# Mutating a minibinder against Right origin-binding protein

The target was Right origin-binding protein from Gammaproteobacteria.

Target sequence: MPTSNGDCRRSTGGLSPGVLRNTLEYIDAHLSTPLTLADLAAQANLSEYHFARMFRQSAGLAPHQYVMQRRMDKAQQQVRYTTLPLTEIALNCGFSSASHFSNRFKAATGSTPSQLRTALAG

Starting binder sequence: MRLLKVKVRKRKDSSLPPDPDAYEMVLLKAAFRLEREGNSGIDSFDVEEVGDGIRVIVTVFEDSLERFREILKEHGLEVEEILQ

Structure prediction before any mutation:
Amino acid sequence: MPTSNGDCRRSTGGLSPGVLRNTLEYIDAHLSTPLTLADLAAQANLSEYHFARMFRQSAGLAPHQYVMQRRMDKAQQQVRYTTLPLTEIALNCGFSSASHFSNRFKAATGSTPSQLRTALAG
Amino acid sequence: MRLLKVKVRKRKDSSLPPDPDAYEMVLLKAAFRLEREGNSGIDSFDVEEVGDGIRVIVTVFEDSLERFREILKEHGLEVEEILQ
Repeated sequence: MPTSNGDCRRSTGGLSPGVLRNTLEYIDAHLSTPLTLADLAAQANLSEYHFARMFRQSAGLAPHQYVMQRRMDKAQQQVRYTTLPLTEIALNCGFSSASHFSNRFKAATGSTPSQLRTALAG
Repeated sequence: MRLLKVKVRKRKDSSLPPDPDAYEMVLLKAAFRLEREGNSGIDSFDVEEVGDGIRVIVTVFEDSLERFREILKEHGLEVEEILQ
């Protein structure tokens, strides 16, 4: 519980550093799950409305955009540095559909996971 | 799969307040919901006060557009125009 009260304004500029760090760690630990705005807000002990506003002020991105960015970062690492099947990478990164994974990956990186893996194959 | 850029506006029969944060909340919930339903979803969105109004631009995957329209309608918003 924060110690804030009527004599101290905790956040005119977003989430406190500790809450932000815990939130970012929570997101990274749950990328493979169907995360919701409610889940993220609950772990921060905030309403969905306040969480979304404060998160954007702190992180510079809306919560969904941040989650997707982290999923794509994880996906790129696994495509580049492992031999895992692409369907398994999609599941590890929270995608229920290989086609959605490929669409998102291409939007983020310019090529599909298969194209990147083929380009890296030696 | 193509990304479409769309303008979004408040429906005239909507009780949604003319507040950027309220618009953003709807878009954020729509983004998570589209993903949970197995759609490619929303790539990004931008909600900005412009003069005395609110400009809402959303980049959405083509396969998600019709479902996105439905979700917006449930929450007092609608697609005004497809830009590209």

All structures and outcomes here are computed predictions, and none was confirmed by experiment.

## Round 1: Phe61→Trp

Phe61→Trp was predicted to bind about as well as the parent, the best design so far, and was not kept. On the binder's third strand, either ring lay against target Asn103, Arg104 and Ala107, suggesting that the extra bulk fitted but added little.

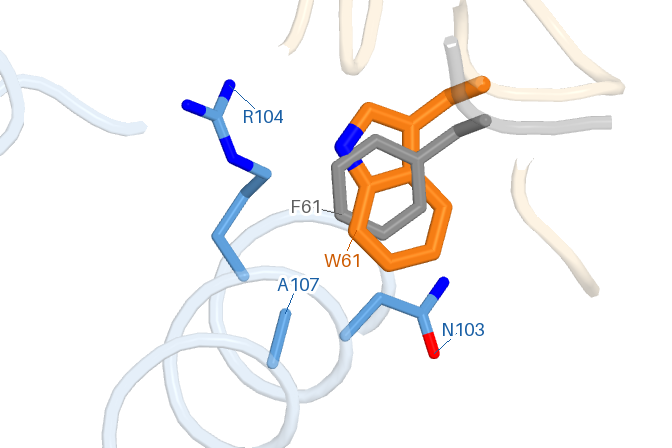
Phe61→Trp beside target Asn103, Arg104 and Ala107, with the old side chain gray, the new one orange and target residues blue. Here and below, any dashes link polar atoms that lie close in one sampled model; the description keeps to bonds found in a majority of the models.

## Round 2: Phe32→Met and Ser40→Glu

Applied to the parent, Phe32→Met with Ser40→Glu strongly disfavored predicted binding. Phe32, on the binder's first helix, had touched target Leu35, Thr36, Leu37, Pro63 and His64, while loop residue Ser40 had hydrogen-bonded to target Asn103. The variant could not be placed reliably, and either mutation might have been responsible.

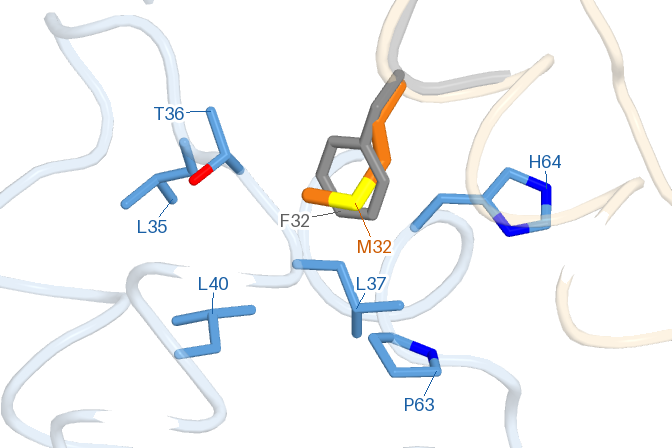
Phe32→Met near target Leu35, Leu37, Pro63 and His64.

## Round 3: Phe32→Leu

According to the model, Phe32→Leu alone greatly decreased binding. Again the binder's position was uncertain. Leucine is also hydrophobic, so this largely nonpolar patch of the target probably needed the size or flat face of the ring.

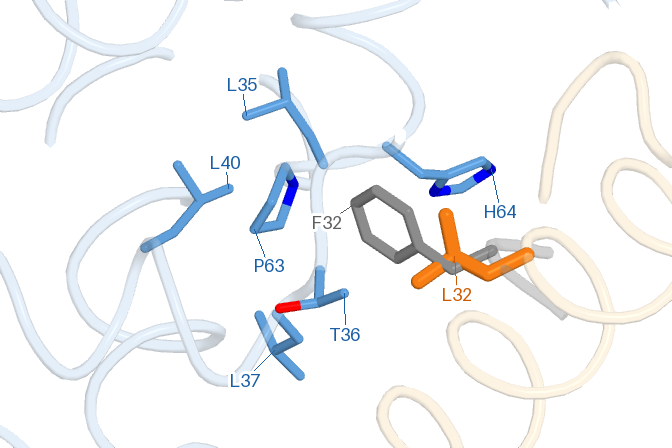
Phe32→Leu near target Leu35, Leu37, Pro63 and His64.

## Round 4: Asp43→Glu and Phe61→Leu

Swapped into the parent, Asp43→Glu and Phe61→Leu impaired predicted binding. On the binder's second strand, Glu43 formed a salt bridge with target Arg104, which the shorter aspartate had only grazed. Leu61, however, retained Arg104 while losing target Asn103 and Ala107. The lost packing may have outweighed the new charge pair.

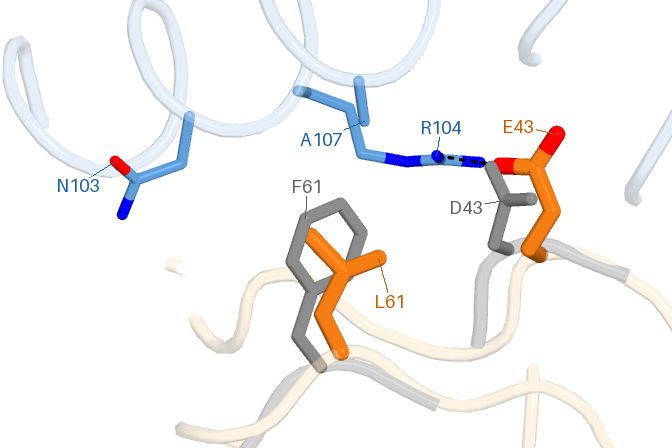
Asp43→Glu and Phe61→Leu beside target Asn103, Arg104 and Ala107.

## Round 5: Asp43→Phe

The predicted change in binding for Asp43→Phe was an increase, and this variant became the parent. The ring settled against target Ala107, where aspartate had made only glancing contact, plausibly covering a nonpolar surface ill suited to a charge. Elsewhere, binder Asp21 gained a salt bridge to target Arg53.

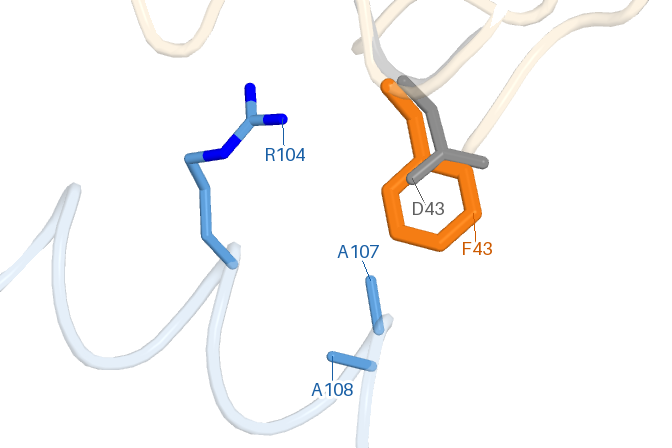
Asp43→Phe beside target Arg104, Ala107 and Ala108.

## Round 6: Asp21→Ser and Glu35→Lys

For Asp21→Ser with Glu35→Lys, the prediction was much worse, with no dependable binding arrangement. Both acids on the binder's first helix had paired with target arginines, Asp21 with Arg53 and Glu35 with Arg71 and Arg104. Lysine could have been repelled there, although its effect was not isolated.

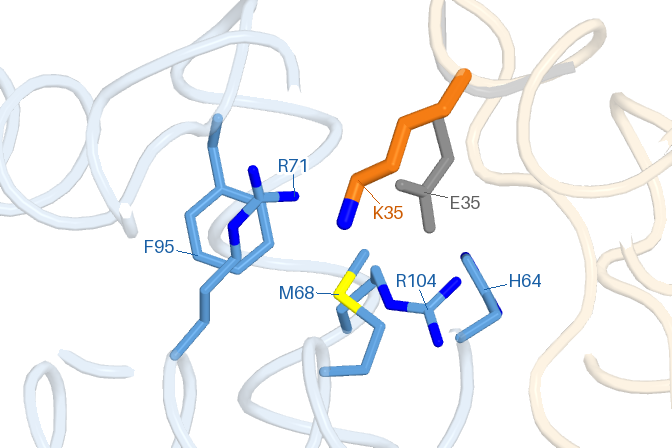
Glu35→Lys, overlaid on the parent's pose, near target His64, Arg71 and Arg104.

## Round 7: Gly38→Tyr

Introduced into the parent, Gly38→Tyr strongly disfavored computed binding. This binder loop position kept its backbone hydrogen bond to target His100, but neighboring Ser40 lost its bond to target Asn103. Glycine permits backbone angles that strain other residues, so tyrosine may have distorted the loop.

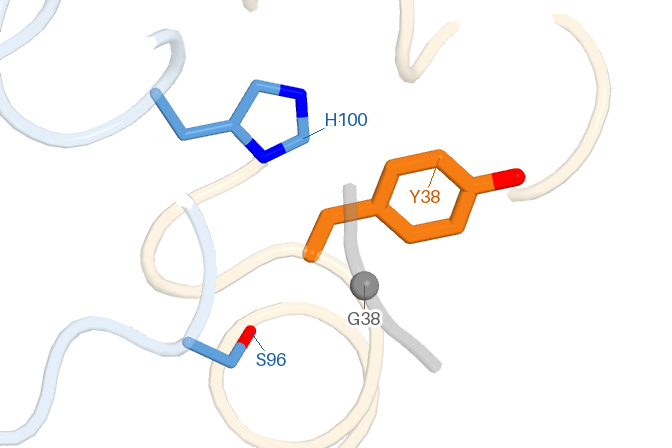
Gly38→Tyr beside target Ser96 and His100.

## Round 8: Ala31→Gln

The model indicated that Ala31→Gln sharply decreased binding. Like alanine, glutamine on the binder's first helix rested against target His64, and it even added a hydrogen bond to that residue. The contacts did not explain the loss, though crowding was a possibility.

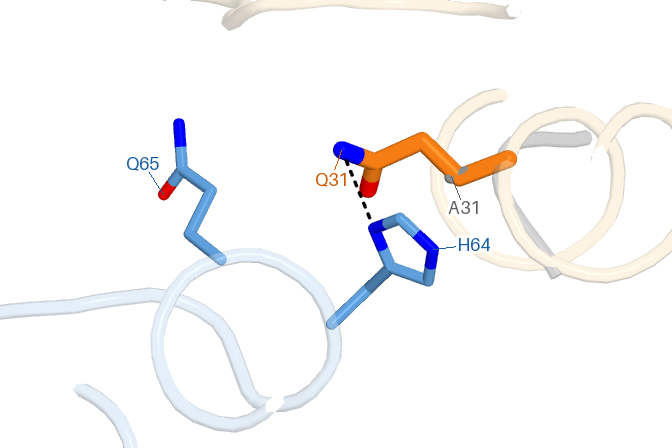
Ala31→Gln beside target His64 and Gln65.

## Round 9: Phe61→Tyr

Placed in the parent, Phe61→Tyr severely impaired predicted binding. Tyrosine gained a hydrogen bond to target Arg104 but stopped packing against target Asn103, to which binder Ser40 also lost its bond. Since the larger tryptophan had been tolerated, the hydroxyl seemed a likelier cause than bulk alone.

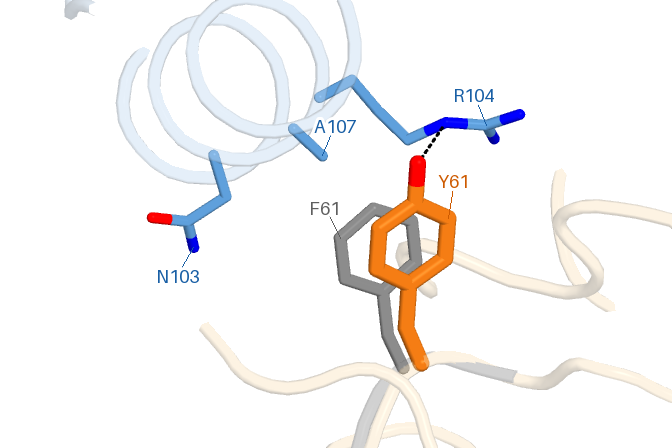
Phe61→Tyr beside target Asn103, Arg104 and Ala107.

## Round 10: Leu28→Ser and Ser40→Phe

The computed effect of Leu28→Ser with Ser40→Phe was stronger binding, and both were carried forward. On the binder's first helix, Ser28 merely brushed target Pro63, against which leucine had packed. Phe40 exchanged serine's hydrogen bond to target Asn103 for packing across target Ser99, His100 and Asn103, and gained a backbone bond to His100. That broader coverage was a plausible source of the gain, but neither mutation was tested alone.

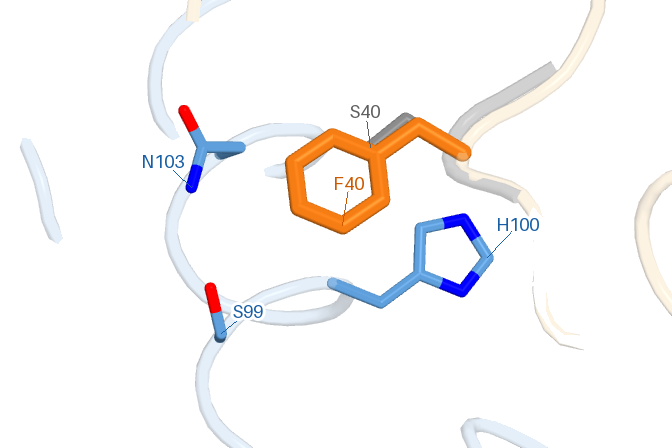
Ser40→Phe beside target Ser99, His100 and Asn103.

## Round 11: Asp21→Ala and Glu24→Asp

Asp21→Ala with Glu24→Asp was predicted to bind better, and the pair entered the parent. Ala21 still lay against target Tyr49 and Arg53, where aspartate had lost its salt bridge in the previous round. One helical turn along, Asp24 preserved glutamate's salt bridge to target Arg56 and also touched target Ala62. Binder Pro17 and Asp19 now packed against target Tyr49, suggesting that the shorter side chains together allowed a closer fit.

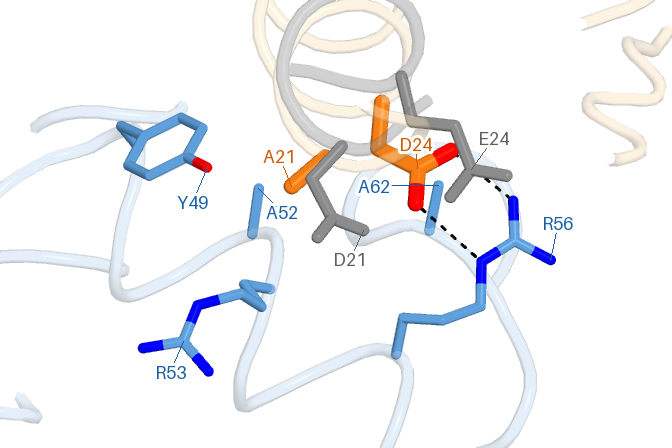
Asp21→Ala and Glu24→Asp near target Tyr49, Arg53, Arg56 and Ala62.

## Round 12: Asp24→Gln and Phe32→Val

Applied to the parent, Asp24→Gln with Phe32→Val weighed heavily against predicted binding. Neutral Gln24 touched target Arg56 but could not form the salt bridge. Val32 reached only target His64, whereas the ring had also covered target Leu35, Thr36, Leu37, Leu40 and Val67. Both losses may have contributed.

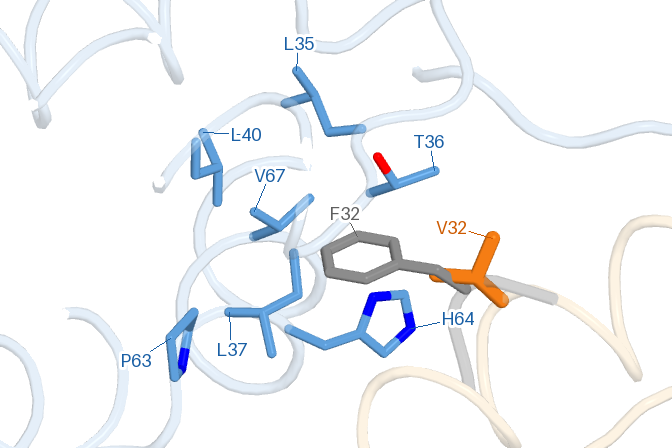
Phe32→Val near target Leu35, Leu37, Leu40, His64 and Val67.

## Round 13: Asp24→Asn and Phe45→Tyr

According to the model, Asp24→Asn with Phe45→Tyr greatly decreased binding. Asn24 replaced the salt bridge to target Arg56 with a hydrogen bond to the backbone of target Ala52. On the binder's second strand, Tyr45 kept phenylalanine's contact with target Ala62 and its backbone bond to target Gln65, but no longer packed against Gln65. The missing charge and the added hydroxyl could not be judged separately.

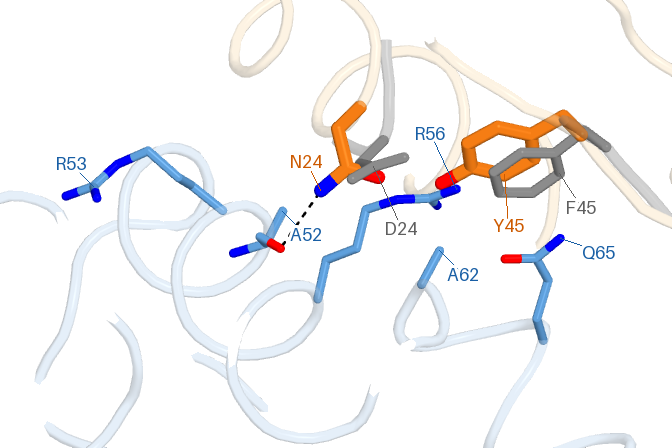
Asp24→Asn and Phe45→Tyr near target Ala52, Arg56, Ala62 and Gln65.

## Round 14: Ser28→Glu and Glu35→His

Swapped into the parent, Ser28→Glu and Glu35→His impaired modelled binding. Glu28 kept serine's contacts with target Pro63 and His64, reached target Leu37 and added a hydrogen bond to His64. His35 lacked glutamate's hydrogen bond to His64 and its salt bridge to target Arg71. The binder also shifted, and its Asp24 lost the salt bridge to target Arg56, so broken charge pairs may have outweighed the gains.

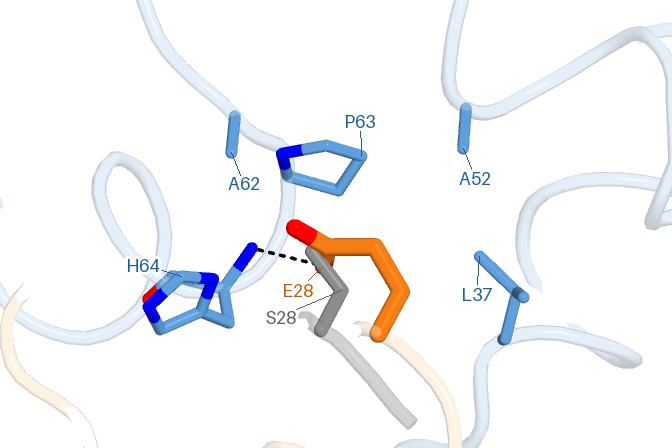
Ser28→Glu near target Leu37, Pro63 and His64.

## Round 15: Ala21→Arg and Phe40→Leu

The predicted change in binding for Ala21→Arg with Phe40→Leu was negligible, and the parent was retained. Arg21 kept alanine's contacts and added a hydrogen bond to target His50. Leu40 still covered target His100 and Asn103, trading target Ser99 for Arg104. Either both mutations were tolerated or their effects cancelled.

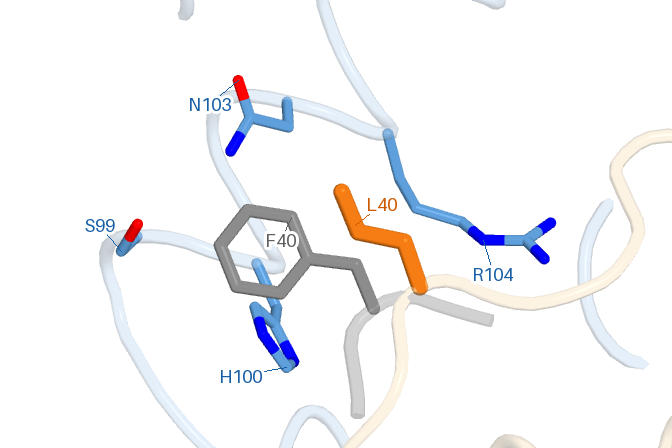
Phe40→Leu beside target Ser99, His100, Asn103 and Arg104.

## Round 16: Ala31→Pro and Arg36→Thr

For Ala31→Pro with Arg36→Thr, the predicted outcome was far worse. Pro31 still touched target His64, while Thr36 lost arginine's faint contact with target Leu35 and Thr36. These small differences explained little, but proline lacks a backbone amide hydrogen and may have disrupted the binder's first helix.

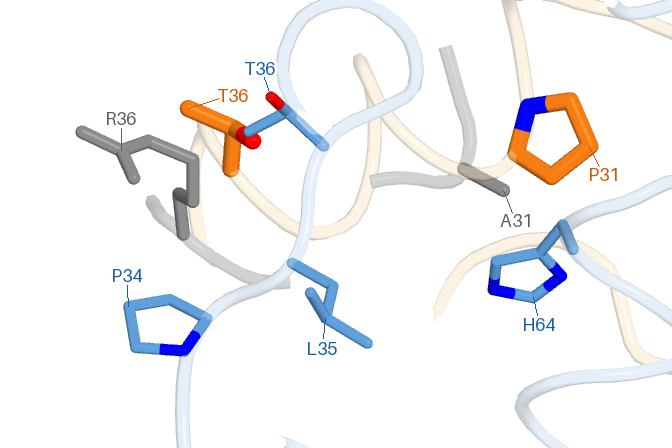
Ala31→Pro and Arg36→Thr near target Leu35, Thr36 and His64.

## Round 17: Asp24→Ala

Made on its own in the parent, Asp24→Ala disfavored predicted binding. Alanine scarcely reached target Arg56 or Ala62, and the salt bridge disappeared. Together with the glutamine and asparagine variants, this suggested that the binder benefited from a negative charge here.

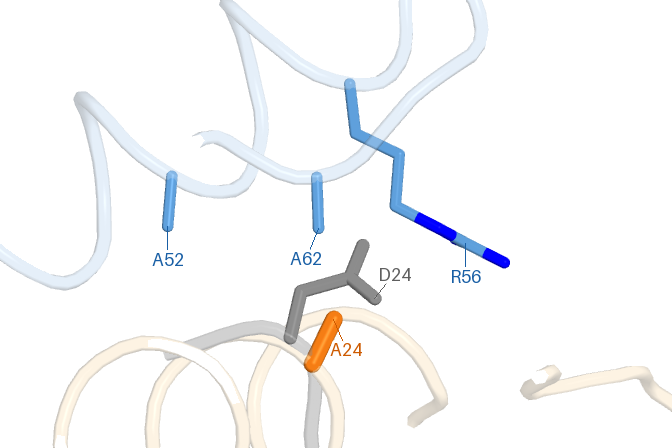
Asp24→Ala beside target Ala52, Arg56 and Ala62.

## Round 18: Glu35→Gly and Ile42→Leu

In the model, Glu35→Gly with Ile42→Leu greatly decreased binding. Gly35 gave up glutamate's interactions with target His64 and Arg71, and glycine may also have loosened the binder's helix. In the following loop, Leu42 touched target His64 and made its backbone bond there, whereas isoleucine had bonded to target Arg104. Either change could have contributed.

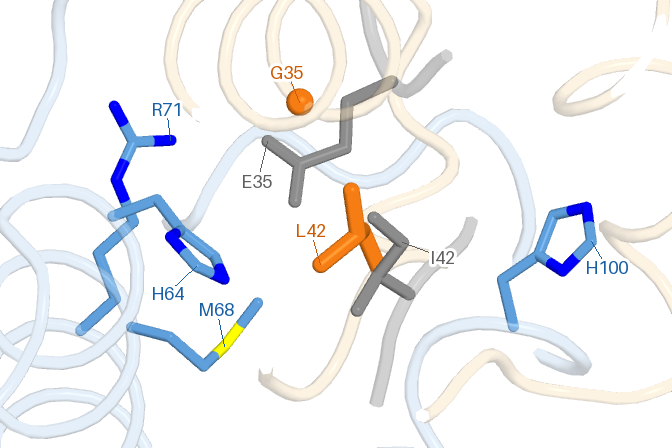
Glu35→Gly and Ile42→Leu near target His64, Met68, Arg71 and His100.

## The final design

The best design came from round 11 and carried Asp21→Ala, Glu24→Asp, Leu28→Ser, Ser40→Phe and Asp43→Phe. It was predicted to bind far better than the starting binder, with a confidently modelled interface.

Final binder sequence: MRLLKVKVRKRKDSSLPPDPAAYDMVLSKAAFRLEREGNFGIFSFDVEEVGDGIRVIVTVFEDSLERFREILKEHGLEVEEILQ

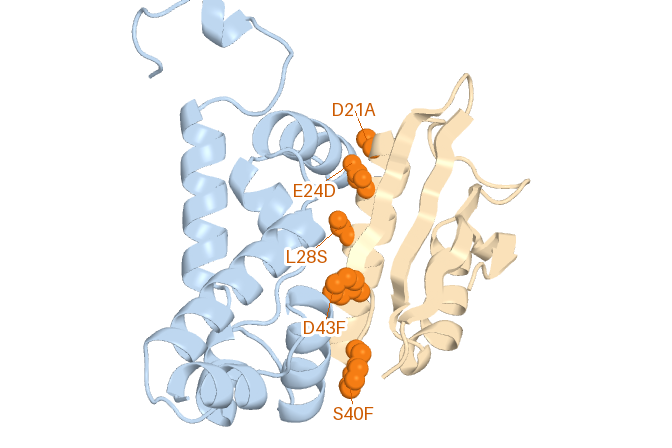
The final complex, with the target pale blue, the binder pale orange and side chains that differ from the start shown as orange spheres.

## What the predictions favor against this target

The predictions favored broad hydrophobic side chains at several binder positions. Phe32 covered the target patch around Leu37 and His64, and every variant with a smaller residue there fared much worse. Phe43 suited target Ala107, while nearby position 61 accepted phenylalanine or tryptophan but not tyrosine. Phenylalanine at position 40 covered target His100 and Asn103, where leucine might also serve, and Phe45 lay against target Ala62 and Gln65.

Acids were favored where they met target arginines: binder position 24 opposite Arg56 and, less certainly because it was never changed alone, Glu35 opposite Arg71. Small residues suited binder positions 31 and 38, where alanine and glycine remained. Ala21 and Ser28 each arrived with a partner mutation, so their individual value was unresolved.

The model thus argued against shrinking Phe32, removing those acids, enlarging Ala31 or Gly38, and probably placing proline within the binder's first helix. Extra hydrogen bonds were a poor guide, since Gln31 and Tyr61 each made one and were predicted to bind far worse.